# Fitting a Minibinder to a DUF3243 Protein

Look first at a methionine at the tip of a target helix, ringed by binder side chains. It belongs to our target, a DUF3243 domain-containing protein from Bacillales. Nobody has measured binding here: every structure and outcome is a computed prediction.

The target: MEHTNGSAETNSKVENKLENMGSEKKDEILSSFEGFKDYLGGKVSLGKKMGLNEEQLANAAQKVGDYLAKKEEPRNREEKLLQELWKSGNEEEQHALSHLLVKLVG

Our starting minibinder: SRAFRRILRFLWLFLIAFSYVLDEMLRGKYREIARRARARGEGVDPDLREEFERYMREADEERRKAMRAVELIDEIDEAEARQ

Here is the predicted structure of the unmutated complex.
């Protein structure tokens, strides 16, 4: 028993809707990233005004990585992924990443 | 691409956590500055105080906006998985 296959056109309409929804969300993600990056850059700048230097900021970023790696019960899958990624690096790799993260924002 | 979104998501989560640690460092430095000013019979520079207080006041909302972006990445990934 054969059916007229109208599914192809319907699937195409569904796919177009999903692509448009994804495009709108991607735009919001990029806008939010720029805003949060600028916000963190301002905090880094304030820290430097108050006497923090680049190495102290990198050490703070490294503490973030160490904290996330120590957390035995991450609140979500993202925290678990961050823990595993950080644990895969050695001390030098973790510190270099920490410097890059500070430079990214500030 | 999915790989790019996963890398970006990772970066977002790390930066959100970094924001919390940075707040603690700023508070520590501000307390030190305030303590030294008080020892000199002075107040903290008003421009510095205003800037510090603004960043501390805004911190939770800015992190919430950042978490919204993480949620949007998850929504895109979920929608693509259903295709």
């Amino acid at each position: 028993m054969e059916h007229t296959n109208g599914s192809a056109e319907t699937n195409s309409k569904v796919e177009n809707k999903l692509e448009n929804m994804g495009s709108e969300k991607k735009d919001e993600i990029l806008s939010s990233f720029e805003g949060f990056k600028d916000y963190l850059g301002g905090k880094v700048s304030l820290g430097k005004k108050m006497g923090l230097n680049e190495e102290q900021l990198a050490n703070a970023a490294q503490k973030v990585g160490d904290y996330l790696a120590k957390k035995e019960e991450p609140r979500n899958r993202e925290e678990k992924l961050l823990q595993e990624l950080w644990k895969s690096g050695n001390e030098e790799e973790q510190h270099a990443l920490s410097h890059l993260l500070v430079k990214l924002v500030g | 691409s999915r790989a790019f979104r996963r890398i970006l998501r990772f970066l977002w989560l790390f930066l959100i956590a970094f924001s919390y640690v940075l707040d603690e460092m700023l508070r520590g430095k501000y307390r030190e500055i305030a303590r030294r000013a008080r020892a000199r019979g002075e107040g903290v520079d008003p421009d510095l105080r205003e800037e510090f207080e603004r960043y501390m006041r805004e911190a939770d909302e800015e992190r919430r906006k950042a978490m919204r972006a993480v949620e949007l990445i998850d929504e895109i990934d979920e929608a693509e998985a259903r295709q």

That methionine is target Met50. The binder's first helix lies along a hydrophobic surface that includes target Phe33, Phe36 and Val64, while its second covers target Ile29, Tyr39 and Leu46. Each step makes one or two swaps in the best binder so far, our working design.

## Step 1: Ile73Phe

We begin on the second helix, where Ile73 rests against target Ile29. Carrying Ile73Phe, the binder is predicted to attach with equal firmness. The ring meets the same partner, apparently adding nothing useful, so isoleucine stays.

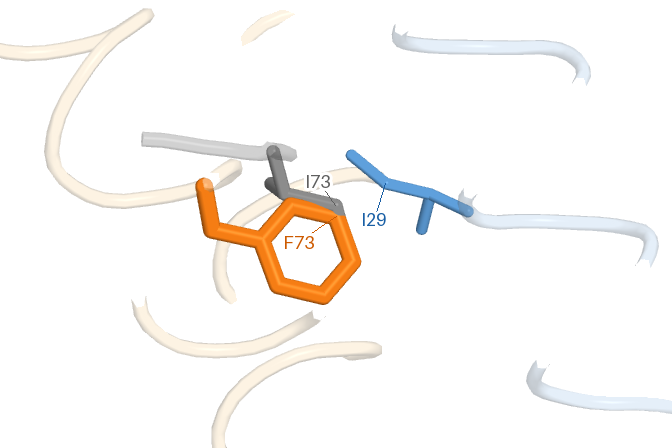
Ile73Phe beside target Ile29, with the old side chain gray, the new one orange and the target blue. The close-ups each come from a single predicted structure, whose polar contacts are dashed; the discussion ignores those that don't recur across predictions.

## Step 2: Tyr55Trp and Leu72Met

Tyr55 covers target Tyr39, Gly42, Lys43 and Leu46; Leu72 touches target Lys25, Glu28 and Ile29. With both swaps, predicted binding is essentially unchanged from the working design. The replacements keep those neighbors, which may explain the tie, although some hydrogen bonds disappear. We keep neither.

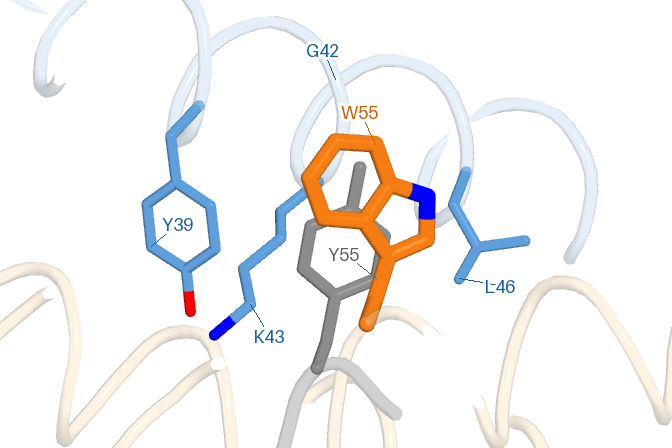
Tyr55Trp with target Tyr39, Gly42, Lys43 and Leu46.

## Step 3: Lys29Arg

On the first helix, Lys29 lies against target Met50 and Leu52. Modelled in the complex, the arginine variant seems no different as a binder. It adds a hydrogen bond to the Met50 backbone, perhaps merely replacing one to water. Lysine stays.

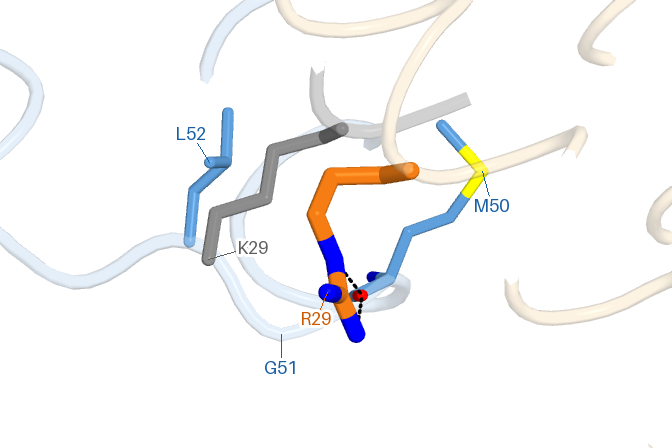
Lys29Arg near target Met50, Gly51 and Leu52.

## Step 4: Phe52Tyr and Tyr55Glu

Phe52 only grazes target Leu46 and Met50, while Tyr55 spans the target helix from Tyr39 to Leu46. With both swaps in place, computed binding stays level. Tyr52 settles against Leu46, and Glu55 gives up most of the old ring's packing. Either that packing matters little or the changes cancel. Neither goes forward.

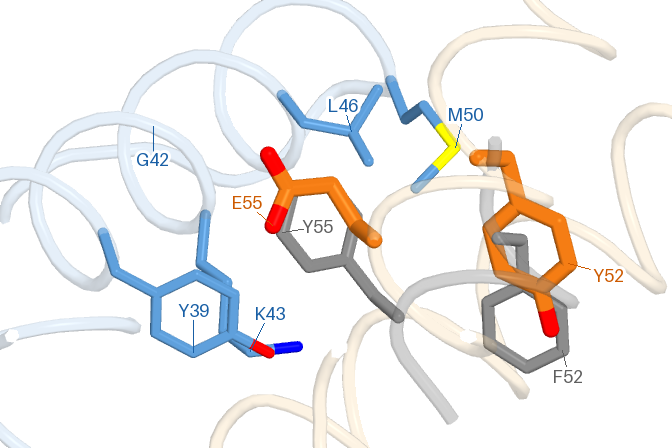
Tyr55Glu and Phe52Tyr with target Tyr39, Lys43, Leu46 and Met50.

## Step 5: Lys29Arg and Phe52Tyr

Now we pair two familiar positions: Lys29, against target Met50 and Leu52, and Phe52, brushing target Leu46 and Met50. This binder is expected to hold about as firmly as the working design. The arginine's backbone bond and the tyrosine's Leu46 contact both recur, apparently worth little even together. We leave both behind.

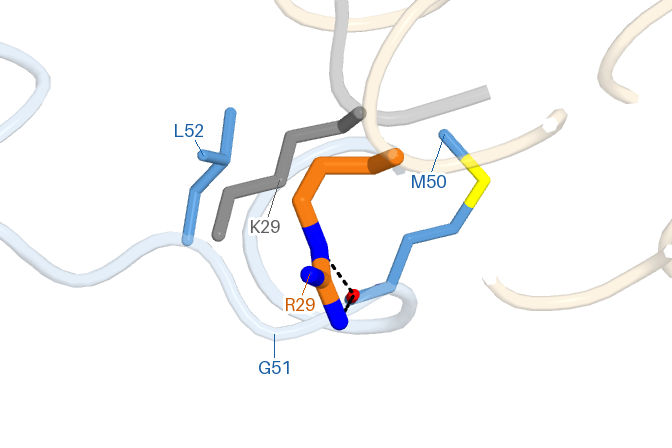
Lys29Arg beside target Met50, Gly51 and Leu52.

## Step 6: Trp12Leu and Leu13Lys

On the first helix, Trp12 presses on target Ser32, Phe33 and Phe36, while Leu13 has no consistent partner. Carrying both swaps, the binder improves on the working design in predicted binding. Leu12 retains only Phe33, and Lys13 forms a salt bridge with Glu72 in a target loop. Binder Glu78 also pairs with target Arg75. Charge pairing plausibly helps, but we cannot separate it from removing the bulky tryptophan. Both swaps enter the working design.

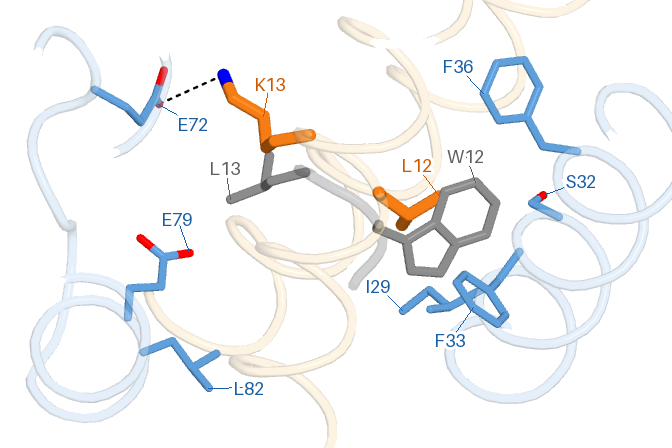
Trp12Leu and Leu13Lys with target Ser32, Phe33, Phe36 and Glu72.

## Step 7: Leu26Tyr and Ala66Ile

Leu26 nestles among target Lys43, Leu46 and Met50; on the second helix, Ala66 touches target Phe36. The modelled variant appears to be a weaker binder. Yet Tyr26 hydrogen-bonds to the target backbone at Lys43 and Gly47, and Ile66 reaches target Ser32. The added bulk may disturb the fit, since binder Ile16, Met25 and Glu58 lose contacts. We cannot blame either swap alone, and we drop both.

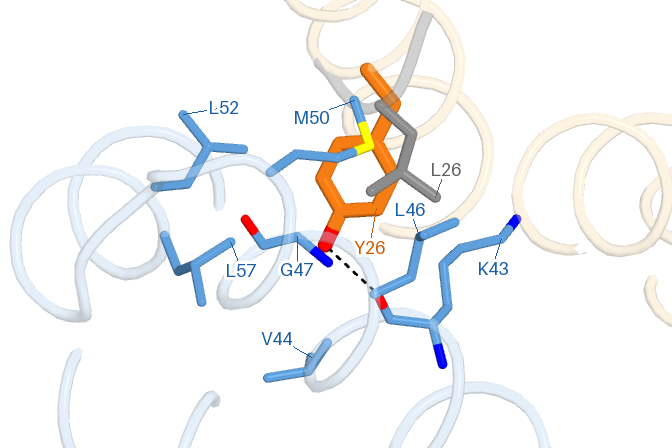
Leu26Tyr among target Lys43, Leu46, Gly47, Met50, Leu52 and Leu57.

## Step 8: Tyr55Phe and Ile76Leu

Tyr55 lies over target Tyr39, Gly42, Lys43 and Leu46, and Ile76 touches target Lys25. With these swaps, predicted binding holds steady. Phe55 preserves the contacts, suggesting that the hydroxyl is dispensable, and Leu76 also reaches target Lys26. Neither is kept.

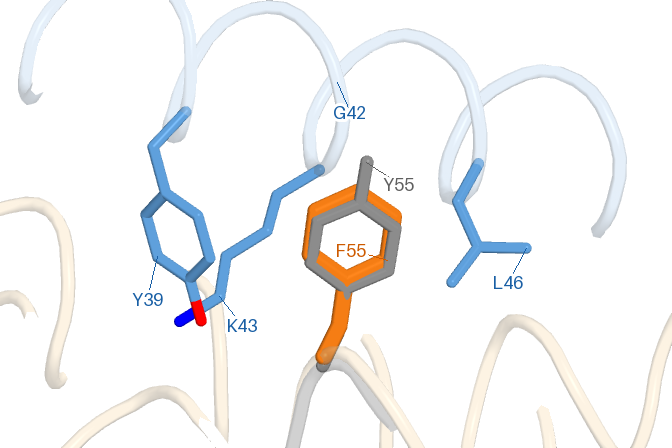
Tyr55Phe against target Tyr39, Gly42, Lys43 and Leu46.

## Step 9: Leu11Phe and Leu12Phe

Both of these first-helix leucines lean on target Phe33. Carrying two phenylalanines instead, the binder is predicted to attach more firmly. Both rings meet Phe33, and Phe12 adds target Ser32. Broad aromatic faces may fit that patch more snugly, though this step cannot divide the credit. Both join the working design.

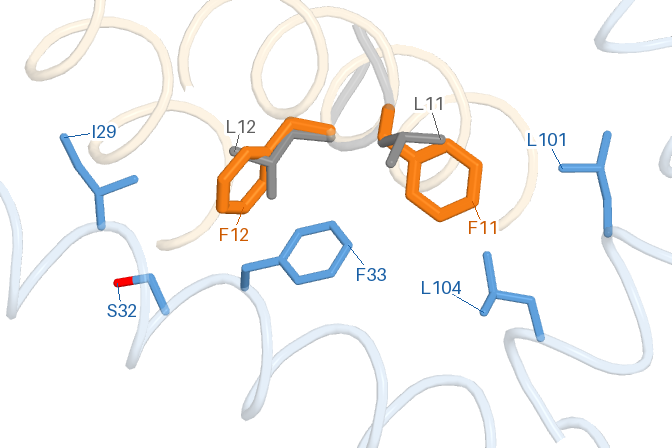
Leu11Phe and Leu12Phe with target Ser32, Phe33, Leu101 and Leu104.

## Step 10: Phe11Leu

Here Phe11, against target Phe33, returns to leucine. Relative to the working design, computed binding is impaired. Leucine still touches Phe33, so the partners alone don't explain the loss; the ring probably fills the space better. This lone swap shows that Phe11 contributes in the model, and we retain the ring.

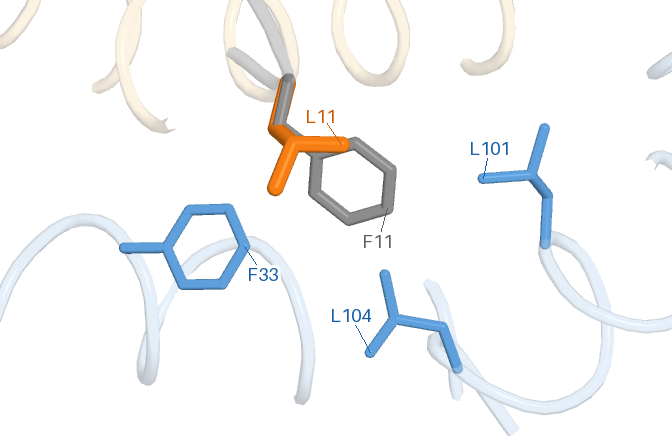
Phe11Leu near target Phe33, Leu101 and Leu104.

## Step 11: Ser19Tyr and Glu51Tyr

Little Ser19 sits against target Leu40; Glu51 touches target Leu46 and pairs with target Lys49. In the modelled complex, this variant looks weaker. Tyr19 spreads onto target Phe36 and Tyr39, which lose touch with binder Arg63 and Glu58, while Tyr51 keeps its neighbors but forfeits the salt bridge. Crowding, lost charge or both could be responsible. We discard the pair.

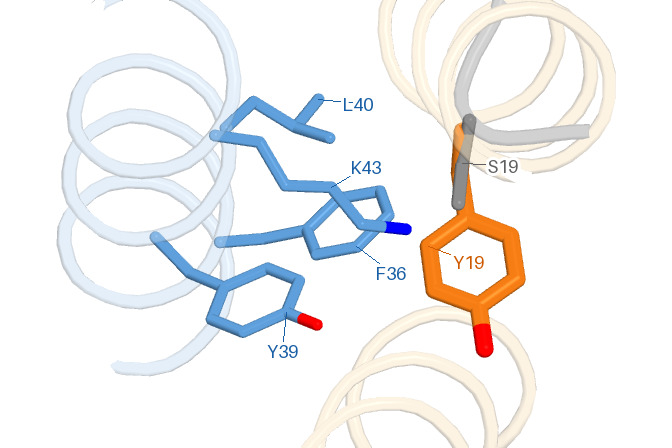
Ser19Tyr among target Phe36, Tyr39, Leu40 and Lys43.

## Step 12: Phe11Leu and Ile76Leu

Phe11 contacts target Phe33, and Ile76 contacts target Lys25. With leucine at both positions, predicted binding falls. Both partners remain. Losing the ring is the likely cause, since Phe11Leu hurts alone and Ile76Leu belongs to a neutral pair in step 8. The working design stands.

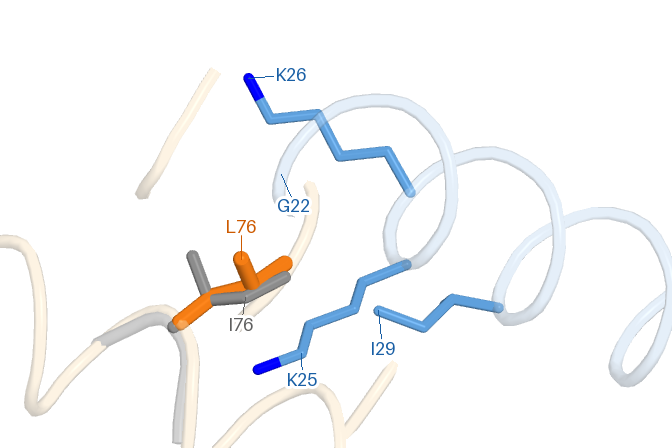
Ile76Leu beside target Gly22, Lys25, Lys26 and Ile29.

## Step 13: Arg6His

Early in the first helix, Arg6 lies against target Asn76 and forms a salt bridge with target Glu78. Carrying Arg6His, the binder is expected to grip more firmly. Histidine keeps both partners, trading the salt bridge for a hydrogen bond, and binder Arg9 now rests on target Glu79. Perhaps a compact ring costs less to hold still than a flexible arginine. His6 joins the working design.

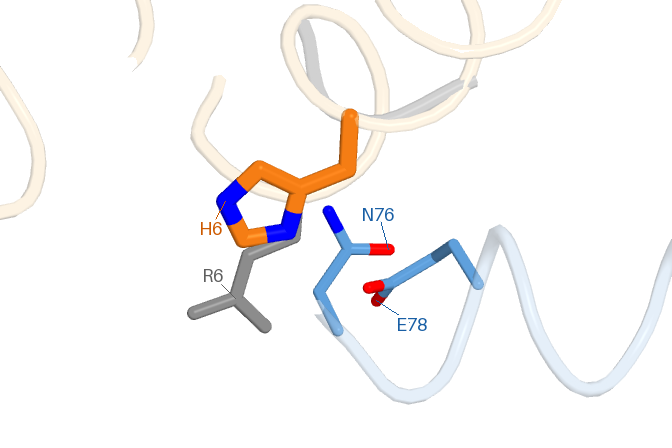
Arg6His with target Asn76 and Glu78.

## Step 14: Phe12Tyr and Lys65Tyr

Phe12 touches target Ser32 and Phe33, while Lys65 scarcely reaches that serine. Against the working design, the binder is about unchanged in predicted binding. Tyr12 hydrogen-bonds to the target backbone at Ile29 and Phe33, possibly just repaying the cost of taking its hydroxyl out of water. Tyr65 finds no lasting partner. Neither goes forward.

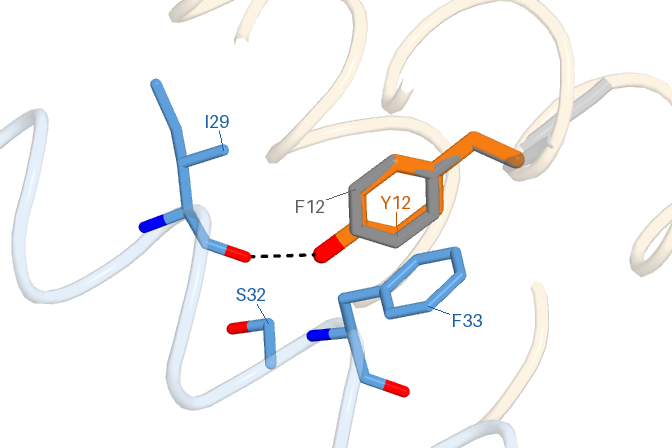
Phe12Tyr beside target Ile29, Ser32 and Phe33.

## Step 15: Phe10Leu and Ala17Val

On the first helix, Phe10 contacts target Leu68, Glu79, Leu82 and Gln83, and Ala17 touches target Val64. The modelled variant seems to bind about equally well. Leu10 keeps only Glu79 and Leu82, while Val17 adds target Tyr67, so losses and gains may balance. We keep neither.

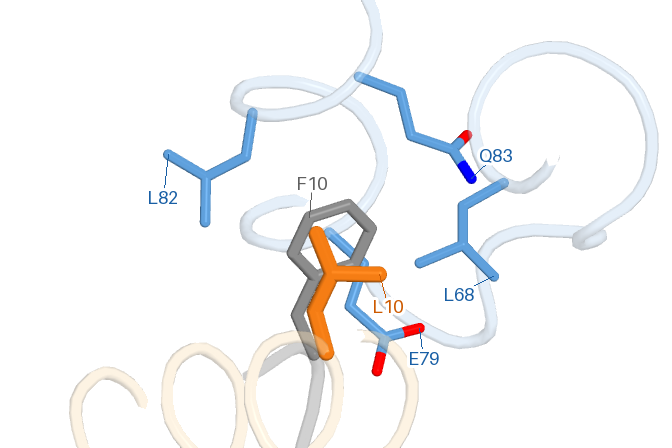
Phe10Leu among target Leu68, Glu79, Leu82 and Gln83.

## Step 16: Lys29Arg

In the updated working design, Lys29 still rests on target Met50 and Leu52. With arginine in place, computed binding stays level. The bond to the Met50 backbone reappears, again with no evident benefit, while binder Leu26 slips off that methionine. Lysine stays.

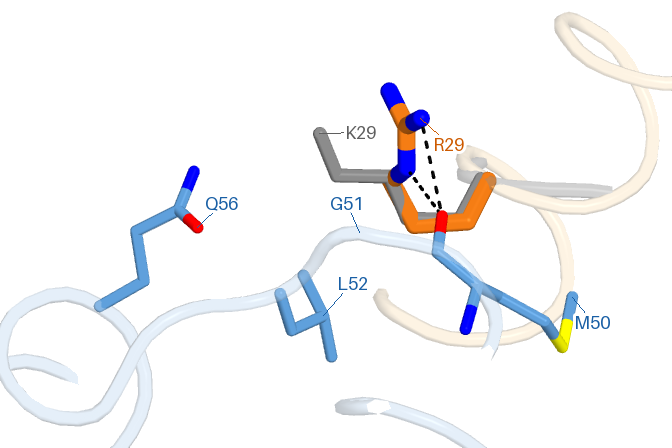
Lys29Arg with target Met50, Gly51, Leu52 and Gln56.

## The design with Arg6His, Leu11Phe, Trp12Phe and Leu13Lys

The best of the series is the design from step 13. It is predicted to bind far better than the start, with a confidently modelled interface.

Its sequence: SRAFRHILRFFFKFLIAFSYVLDEMLRGKYREIARRARARGEGVDPDLREEFERYMREADEERRKAMRAVELIDEIDEAEARQ

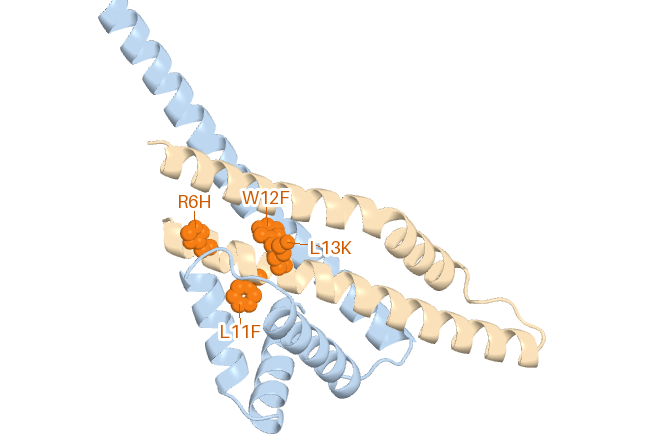
The whole complex, with the target pale blue, the binder pale orange and the side chains that differ from the start as orange spheres.

So what does this target want? The predictions respond most favorably to changes early in the binder's first helix. They prefer phenylalanine over leucine at position 11, against target Phe33, and histidine over arginine at 6, beside target Asn76 and Glu78. They also favor a design with lysine at 13, facing target Glu72, and phenylalanine or tyrosine at 12, although those residues are only tested in paired swaps.

Binder Phe14, Leu15, Phe18, Leu22 and Met25 supply the hydrophobic middle of the modelled interface and are never varied. Positions 29, 52, 55 and 73 appear tolerant of the swaps tried.

The predictions argue against the bulkier pairs at 26 and 66 and at 19 and 51, so keep those side chains modest and preserve the glutamate facing target Lys49. And don't count on extra hydrogen bonds to the target's backbone: none of the variants that add them here improves predicted binding.